# Fitting a minibinder to an EthD domain

How does a binder grip a surface where positive charges surround nonpolar side chains? This site on a bacterial EthD domain-containing protein mixes lysines with leucine, methionine and valine, while glycines leave stretches of helical backbone exposed. Each lysine poses the same problem in miniature, with a charged tip on a hydrocarbon stem. All structures here are computer models, and the effects on binding are predicted from them, not measured.

Target sequence: MYKLVAIYRPPEDEAAFDDHYFNVHARLMARVPGYKRIEVSKVTRHLFGDPQVYLMFEMWFEDKDALKAALKSPENAEAGKDLMGFAKDIVSVFTVDVVETIEQGG

Starting binder: SPASNASAEDVRELLREIEEIAESAGGMGEDGRFAERLYRYARRQAEEELRIADKLGDNGQKQLDEAYAVAKYIKQIILFILED

Predicted complex (target, then binder):
Amino acid sequence: MYKLVAIYRPPEDEAAFDDHYFNVHARLMARVPGYKRIEVSKVTRHLFGDPQVYLMFEMWFEDKDALKAALKSPENAEAGKDLMGFAKDIVSVFTVDVVETIEQGG
Amino acid sequence: SPASNASAEDVRELLREIEEIAESAGGMGEDGRFAERLYRYARRQAEEELRIADKLGDNGQKQLDEAYAVAKYIKQIILFILED
């Protein structure tokens, strides 16, 4: 399973960031083809380390080919342009290969 | 480097890097074709932003910074697509 992940440092104006993110950017990302799941999480407490993170986006794909197809899509190109318009200074975007999943035994 | 205070030359240099990557991938089938398509998209977007920034002079810094950020992101997408 592969993921596209974006993390955001604390924006200067949280209300303006949230308004654009949830009303514009998230709508664009939802149109990107082939994902299994999207989660958008707000960080509640920073326990340790750098950088500080305000919000985390995770997008799950069945495999690398599905993620590649999504990244090739015109929908992703539009979302990427929007991303750089409002968050270029605070966002980090990366791909993830889920190499291990461990569940608490019952 | 942060995507702030980019120059027009920084944008053009990054586009040349992307062009070289896409050209080197020209024989790699579907992924090579998509890399070339993404390069052409990045070039078209950046050339339009560069044209606007030139007309705005000192007020064009936002356009330059966005053009650089979009191109940088596209470069990394191309590199990922070309991974085996």
């Amino acid at each position: 399973m592969y993921k596209l992940v974006a993390i955001y440092r604390p924006p200067e104006d949280e209300a303006a960031f949230d308004d654009h993110y949830f009303n514009v950017h998230a709508r664009l990302m939802a149109r990107v083809p082939g994902y299994k799941r999207i989660e958008v999480s707000k960080v509640t407490r920073h326990l340790f380390g750098d950088p500080q993170v305000y919000l985390m986006f995770e997008m799950w794909f069945e495999d690398k080919d599905a993620l590649k197809a999504a990244l090739k899509s015109p929908e992703n190109a539009e979302a990427g342009k929007d991303l750089m318009g409002f968050a270029k200074d605070i966002v980090s975007v990366f791909t993830v290969d889920v190499v291990e999943t461990i569940e608490q035994g019952g | 480097s942060p995507a702030s205070n980019a120059s027009a030359e920084d944008v053009r240099e990054l586009l040349r890097e992307i062009e070289e990557i896409a050209e080197s991938a020209g024989g790699m089938g579907e992924d090579g074709r998509f890399a070339e398509r993404l390069y052409r998209y990045a070039r078209r977007q950046a050339e339009e932003e560069l044209r606007i920034a030139d007309k705005l002079g000192d007020n064009g810094q936002k356009q330059l910074d966005e053009a650089y950020a979009v191109a940088k992101y596209i470069k990394q997408i191309i590199l990922f697509i070309l991974e085996d």

The binder engages mainly through its second and third helices. On helix 2, Asp31 and Phe34 meet target Lys72, while Tyr41 and Gln45 reach target Ala77 and Lys81, respectively. Helix 3 runs from target Lys88 and Met84 to target Leu71, Leu67 and Lys64. Each mutant is built on and compared with the baseline, the best design up to that point.

## Glu66→Phe

What happens when Glu66→Phe puts an aromatic ring in place of an acid on helix 3? Predicted binding is greatly improved. The glutamate rests only against target Gly85, whereas the ring also reaches target Lys81 and Met84. It probably covers nonpolar surface that a carboxylate suits poorly. Although binder Asp65 loses its packing against target Lys88, this mutant becomes the baseline.

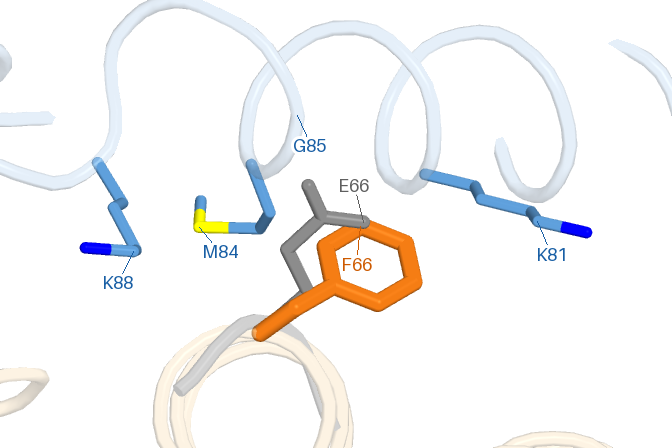
Glu66→Phe, with the old side chain in gray, the new one in orange, and target Lys81, Met84, Gly85 and Lys88 in blue. Here and below, any dashes link polar atoms that lie close in one sampled model; some don't hold up in repeat predictions, and the text doesn't count them.

## Phe66→Ile + Ile81→Tyr

How does helix 3 respond to Phe66→Ile + Ile81→Tyr? The modelled interaction gets much weaker. In the baseline, Phe66 covers the patch around target Met84, and Ile81 touches target Lys72 and makes a backbone hydrogen bond to target Lys68. The mutant cannot be placed reliably on the target, so its contacts are unknown and neither mutation can be singled out.

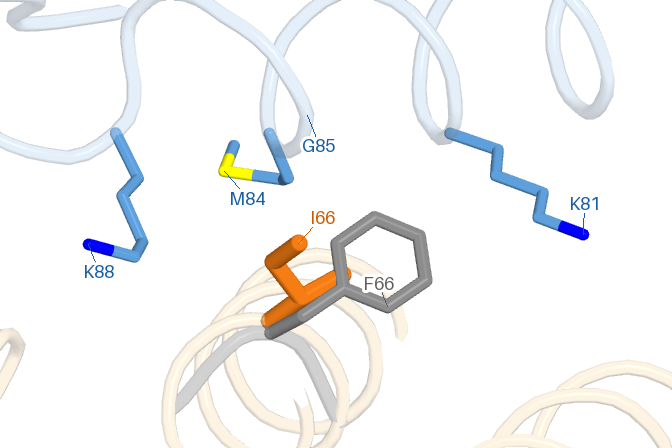
Phe66→Ile with target Lys81, Met84, Gly85 and Lys88.

## Ala69→Gln

What does a longer, polar side chain do on helix 3 in Ala69→Gln? It reduces predicted binding. Alanine sits against target Met84 and Lys88, but glutamine finds no lasting partner. Binder Tyr41 also loses its hold on target Ala77, and binder Asp31 loses a salt bridge to target Lys68. Some new packing appears elsewhere, suggesting that the interface readjusts around the extra bulk.

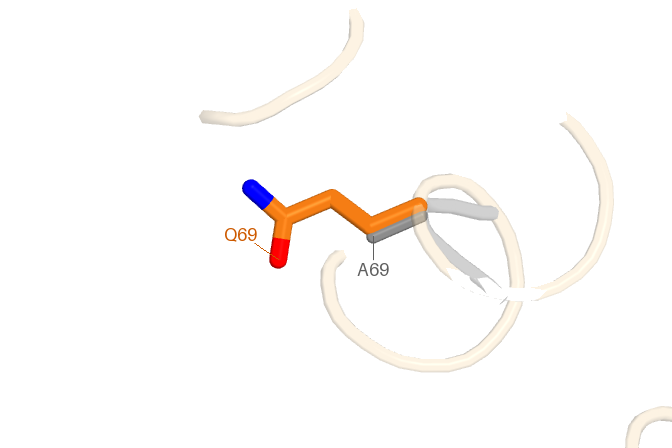
Ala69→Gln, with the old binder laid onto the new pose and no target residue near enough to draw.

## Tyr73→Phe

Does removing a hydroxyl from helix 3 with Tyr73→Phe matter? Yes, predicted binding is sharply reduced. The ring keeps tyrosine's contacts with target Gly80, Met84 and Val93 and even adds target Leu83, so the contacts do not explain the loss. The hydroxyl appears important, although no hydrogen-bond partner is evident.

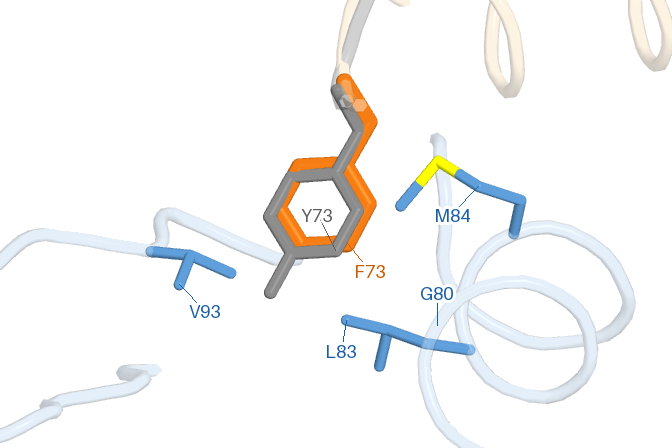
Tyr73→Phe among target Gly80, Leu83, Met84 and Val93.

## Phe66→Gln

How does a neutral amide compare with the ring in Phe66→Gln? The modelled interaction gets weaker. Where phenylalanine lies against target Lys81, Met84 and Gly85, glutamine only grazes them and nearby Lys88. Binder helix 2 also loses contacts, including the hydrogen bond from Tyr41 to the backbone of target Ala77. Being uncharged seems insufficient at position 66 without a broad nonpolar face.

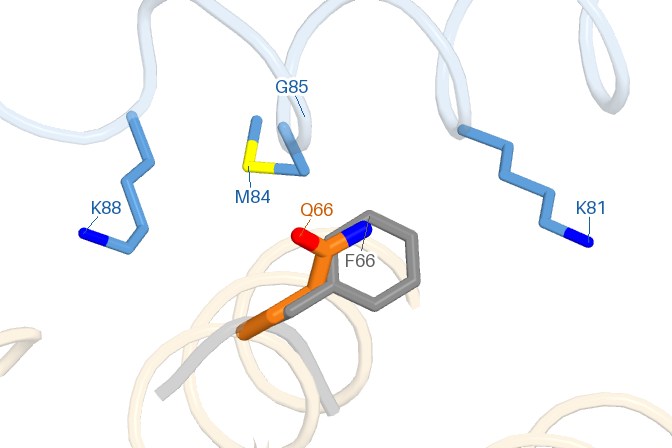
Phe66→Gln beside target Lys81, Met84, Gly85 and Lys88.

## Ser1→Asp + Tyr41→Phe

What comes of changing the N-terminus and helix 2 with Ser1→Asp + Tyr41→Phe? Predicted binding is improved, and both mutations join the baseline. Position 41 gives up its hydrogen bond to the backbone of target Ala77, but its packing spreads from that residue to target Glu78 and Lys81. Ser1 only brushes target Lys88 and Asp89, and Asp1 has no consistent partner. The wider ring contact is the likelier cause, though this pair cannot establish that. The gain comes despite losing the salt bridge from binder Asp31 to target Lys68.

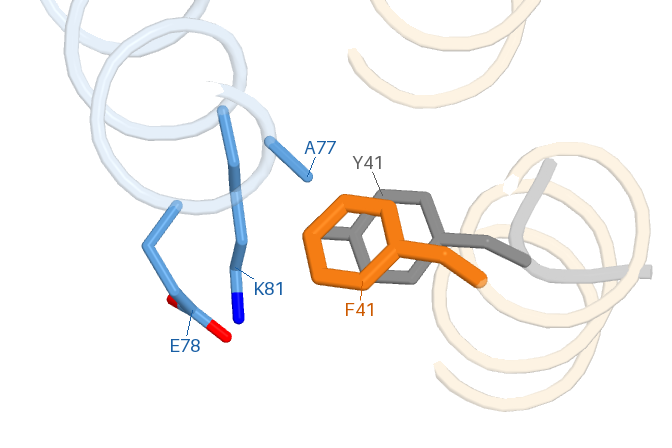
Tyr41→Phe with target Ala77, Glu78 and Lys81.

## Ala69→Leu

How does nonpolar bulk fare on helix 3 in Ala69→Leu? The modelled interaction becomes far weaker. Leucine touches target Met84 and Lys88 just as alanine does, so the partners alone give no explanation. Since glutamine also fares worse here, a reasonable inference is that a small side chain lets the helix sit close to the target.

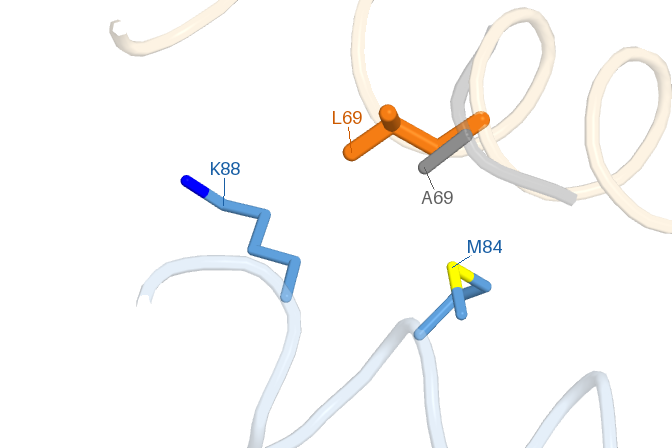
Ala69→Leu next to target Met84 and Lys88.

## Phe34→Glu + Tyr73→Phe

What if an acid on helix 2 accompanies removal of the hydroxyl, in Phe34→Glu + Tyr73→Phe? Predicted binding is reduced. Glu34 lies against target Lys72, as the ring did, without forming a salt bridge, and Phe73 retains target Gly80, Met84 and Val93. Binder Asp31 and Asp84 gain salt bridges to target Lys68 and Lys64, respectively. Given its effect alone, Tyr73→Phe is the probable liability.

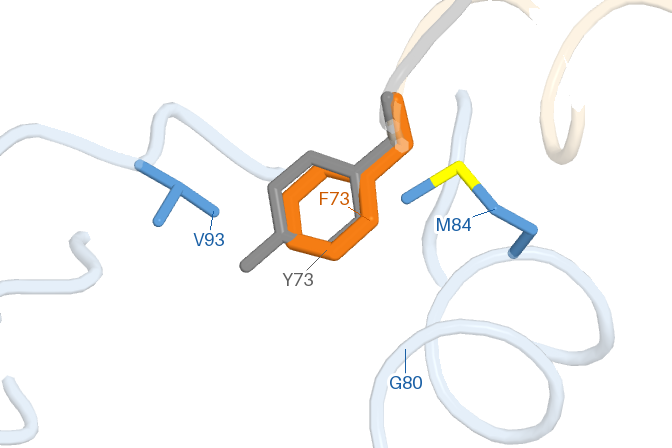
Tyr73→Phe in the double mutant, with target Gly80, Met84 and Val93.

## Ile81→Met + Asp84→Glu

What do longer side chains near the C-terminus bring in Ile81→Met + Asp84→Glu? They weaken the modelled interaction. Met81 still touches target Lys72, but packing against target Lys68 replaces the backbone hydrogen bond made by Ile81. Asp84 skims target Lys64 and Lys68, while Glu84 settles on neither. The lost hydrogen bond may matter, but the two mutations are not tested separately.

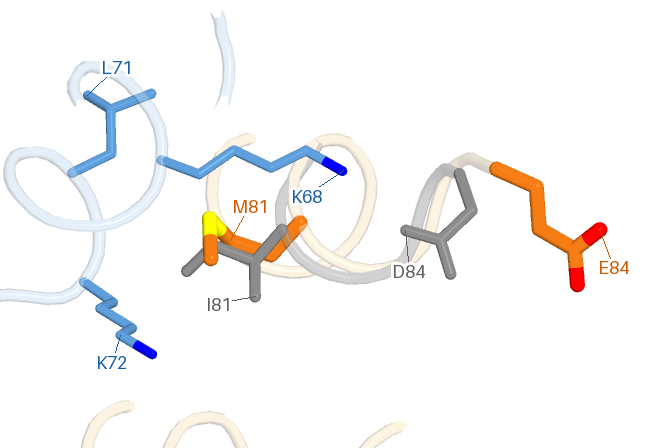
Ile81→Met + Asp84→Glu with target Lys68, Leu71 and Lys72.

## Asp31→Glu

Does lengthening an acid on helix 2 with Asp31→Glu make a difference? Predicted binding is essentially unchanged. Either side chain forms a salt bridge with target Lys72, whose flexibility probably absorbs the difference in reach. The baseline keeps Asp31.

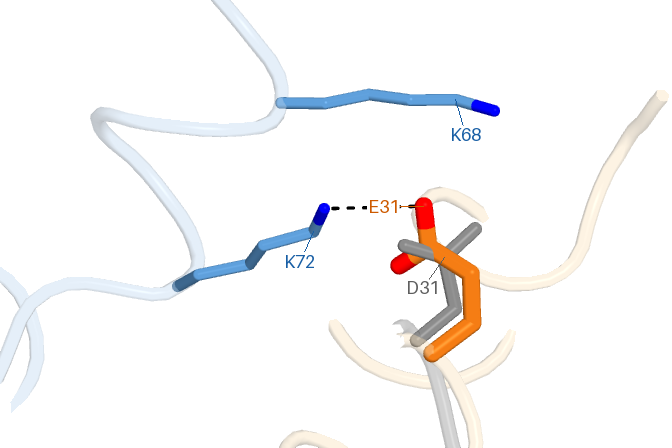
Asp31→Glu near target Lys68 and Lys72.

## Gln45→Lys + Tyr73→Phe

What follows from Gln45→Lys + Tyr73→Phe, which includes a new positive charge on helix 2? Predicted binding drops steeply. Gln45 packs against and hydrogen-bonds to target Lys81, but neither Lys45 nor Phe73 holds a stable contact. The binder shifts, taking its Phe41 off the target and bringing its Phe80 against target Tyr2. Repulsion between the lysines is plausible, although Tyr73→Phe alone already carries a large penalty.

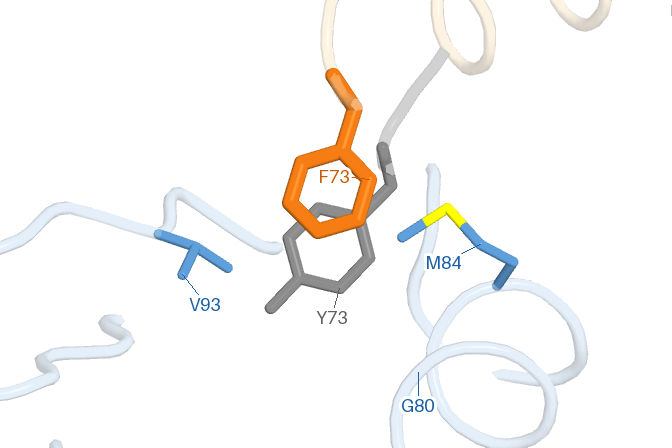
Tyr73→Phe in this mutant, with target Gly80, Met84 and Val93.

## Phe66→Ala

What is the effect of trimming a ring to a methyl group with Phe66→Ala? A much weaker modelled interaction results. The packing against target Lys81, Met84 and Gly85 dwindles to glancing contact with Met84 and Lys88. Alanine is nonpolar but apparently too short, which suggests that position 66 needs size as well as suitable chemistry.

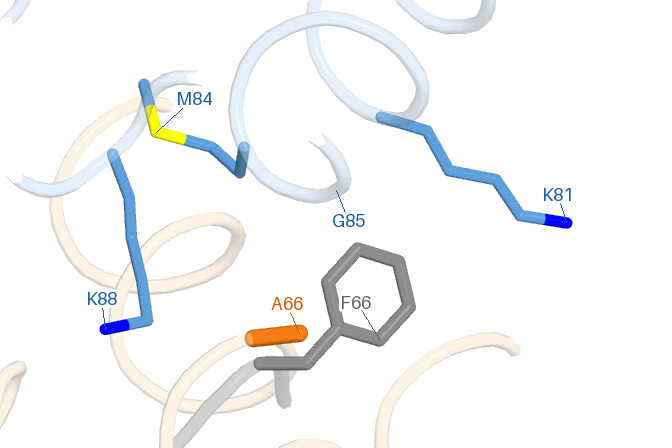
Phe66→Ala with target Lys81, Met84, Gly85 and Lys88.

## Tyr73→Met

Can a flexible chain stand in for the ring in Tyr73→Met? No, predicted binding is greatly reduced. Methionine does not maintain tyrosine's contacts with target Gly80, Met84 and Val93, and binder Phe41 loses touch with target Glu78. A flat, rigid side chain may fit better over the glycine, though the phenylalanine mutant shows that a ring alone is not enough.

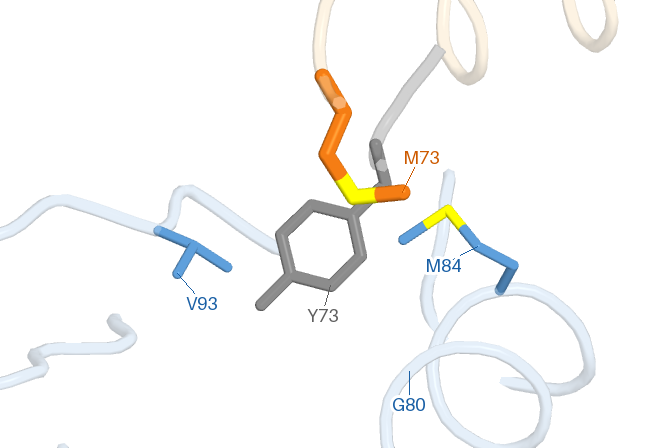
Tyr73→Met beside target Gly80, Met84 and Val93.

## Leu38→Gln + Asp65→Asn

How do amides on helices 2 and 3 perform in Leu38→Gln + Asp65→Asn? The modelled interaction weakens markedly. Leu38 lightly touches target Leu71, Lys72 and Ala77, whereas Gln38 has no persistent contact. Position 65 grazes target Lys88 either way. Binder Phe41 loses its packing against target Ala77, Glu78 and Lys81, so Leu38 may help position helix 2, but a role for Asn65 cannot be excluded.

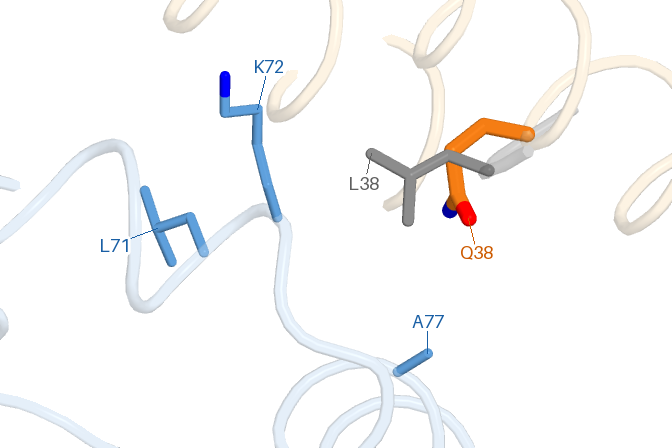
Leu38→Gln with target Leu71, Lys72 and Ala77.

## Phe34→Ala

What happens when Phe34→Ala removes a ring from helix 2? The modelled interaction gets stronger, and Ala34 enters the baseline. Alanine still touches target Lys72. Meanwhile, target Lys68 regains its salt bridge with binder Asp31 and loses a backbone hydrogen bond with binder Glu83. Glutamate at position 34 accompanies the same exchange, so removing the ring may give the nearby charged groups room to pair.

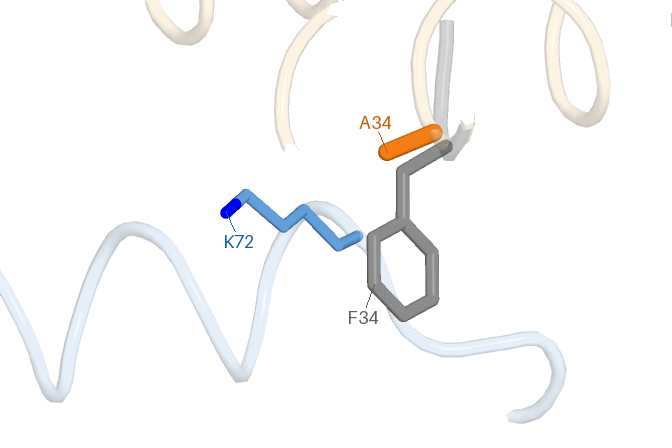
Phe34→Ala next to target Lys72.

## Tyr73→Ala

How does similar trimming play out on helix 3 with Tyr73→Ala? Predicted binding is reduced by a wide margin. Alanine keeps none of tyrosine's packing against target Gly80, Met84 and Val93, probably leaving that patch uncovered. Target Lys68 also trades its salt bridge with binder Asp31 for the backbone hydrogen bond with binder Glu83.

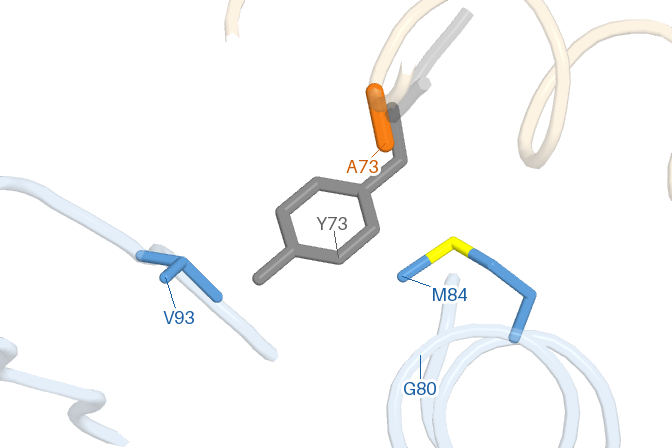
Tyr73→Ala with target Gly80, Met84 and Val93.

## Asp1→Ser + Asp58→Pro

Do the loop mutations Asp1→Ser + Asp58→Pro have any effect? Predicted binding stays about the same, and neither is carried forward. Neither position engages the target consistently, before or after. Unless the two effects cancel, Asp1 contributes little, which supports Phe41 as the source of the earlier joint gain.

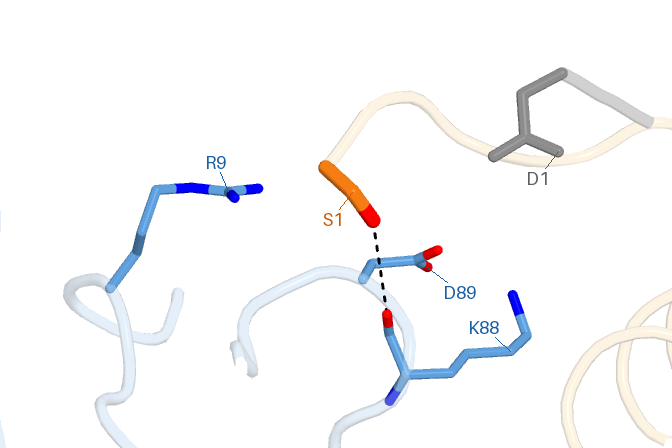
Asp1→Ser, with the old binder laid onto the new pose and target Arg9, Lys88 and Asp89 drawn.

## The best design and what the target favors

The top-ranked design carries Ser1→Asp + Phe34→Ala + Tyr41→Phe + Glu66→Phe. Its predicted binding is greatly improved over the start, and its interface is modelled with confidence.

Final binder: DPASNASAEDVRELLREIEEIAESAGGMGEDGRAAERLYRFARRQAEEELRIADKLGDNGQKQLDFAYAVAKYIKQIILFILED

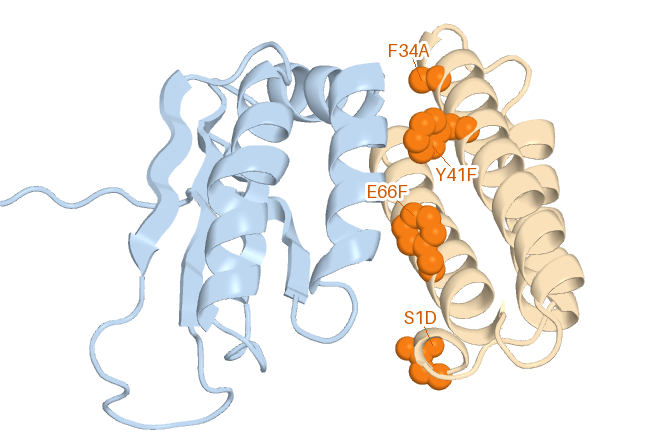
The final complex, with the target in pale blue, the binder in pale orange and the side chains that differ from the start as orange spheres.

The predictions favor aromatic side chains laid along the target helix from Ala77 to Gly85. On the binder, Phe66 covers target Lys81, Met84 and Gly85, Phe41 spans target Ala77, Glu78 and Lys81, and Tyr73 lies over target Gly80, Met84 and Val93. Small residues have their place too, with alanine preferred at binder positions 34 and 69.

Binder Val70, Ile77 and Phe80 extend the nonpolar contact across target Met84, Leu71 and Leu67, though no mutant tests them. Around this core, polar groups meet the target's lysines: an acid of either length at binder position 31 pairs with Lys72, binder Gln45 hydrogen-bonds to Lys81, and binder Glu83 pairs with Lys64.

The predictions argue against a small or polar residue at binder position 66, extra bulk at 69, and replacing Tyr73, even with phenylalanine. More tentatively, since the evidence comes from paired mutations, they favor keeping binder Leu38 and Ile81 and avoiding a positive charge at position 45.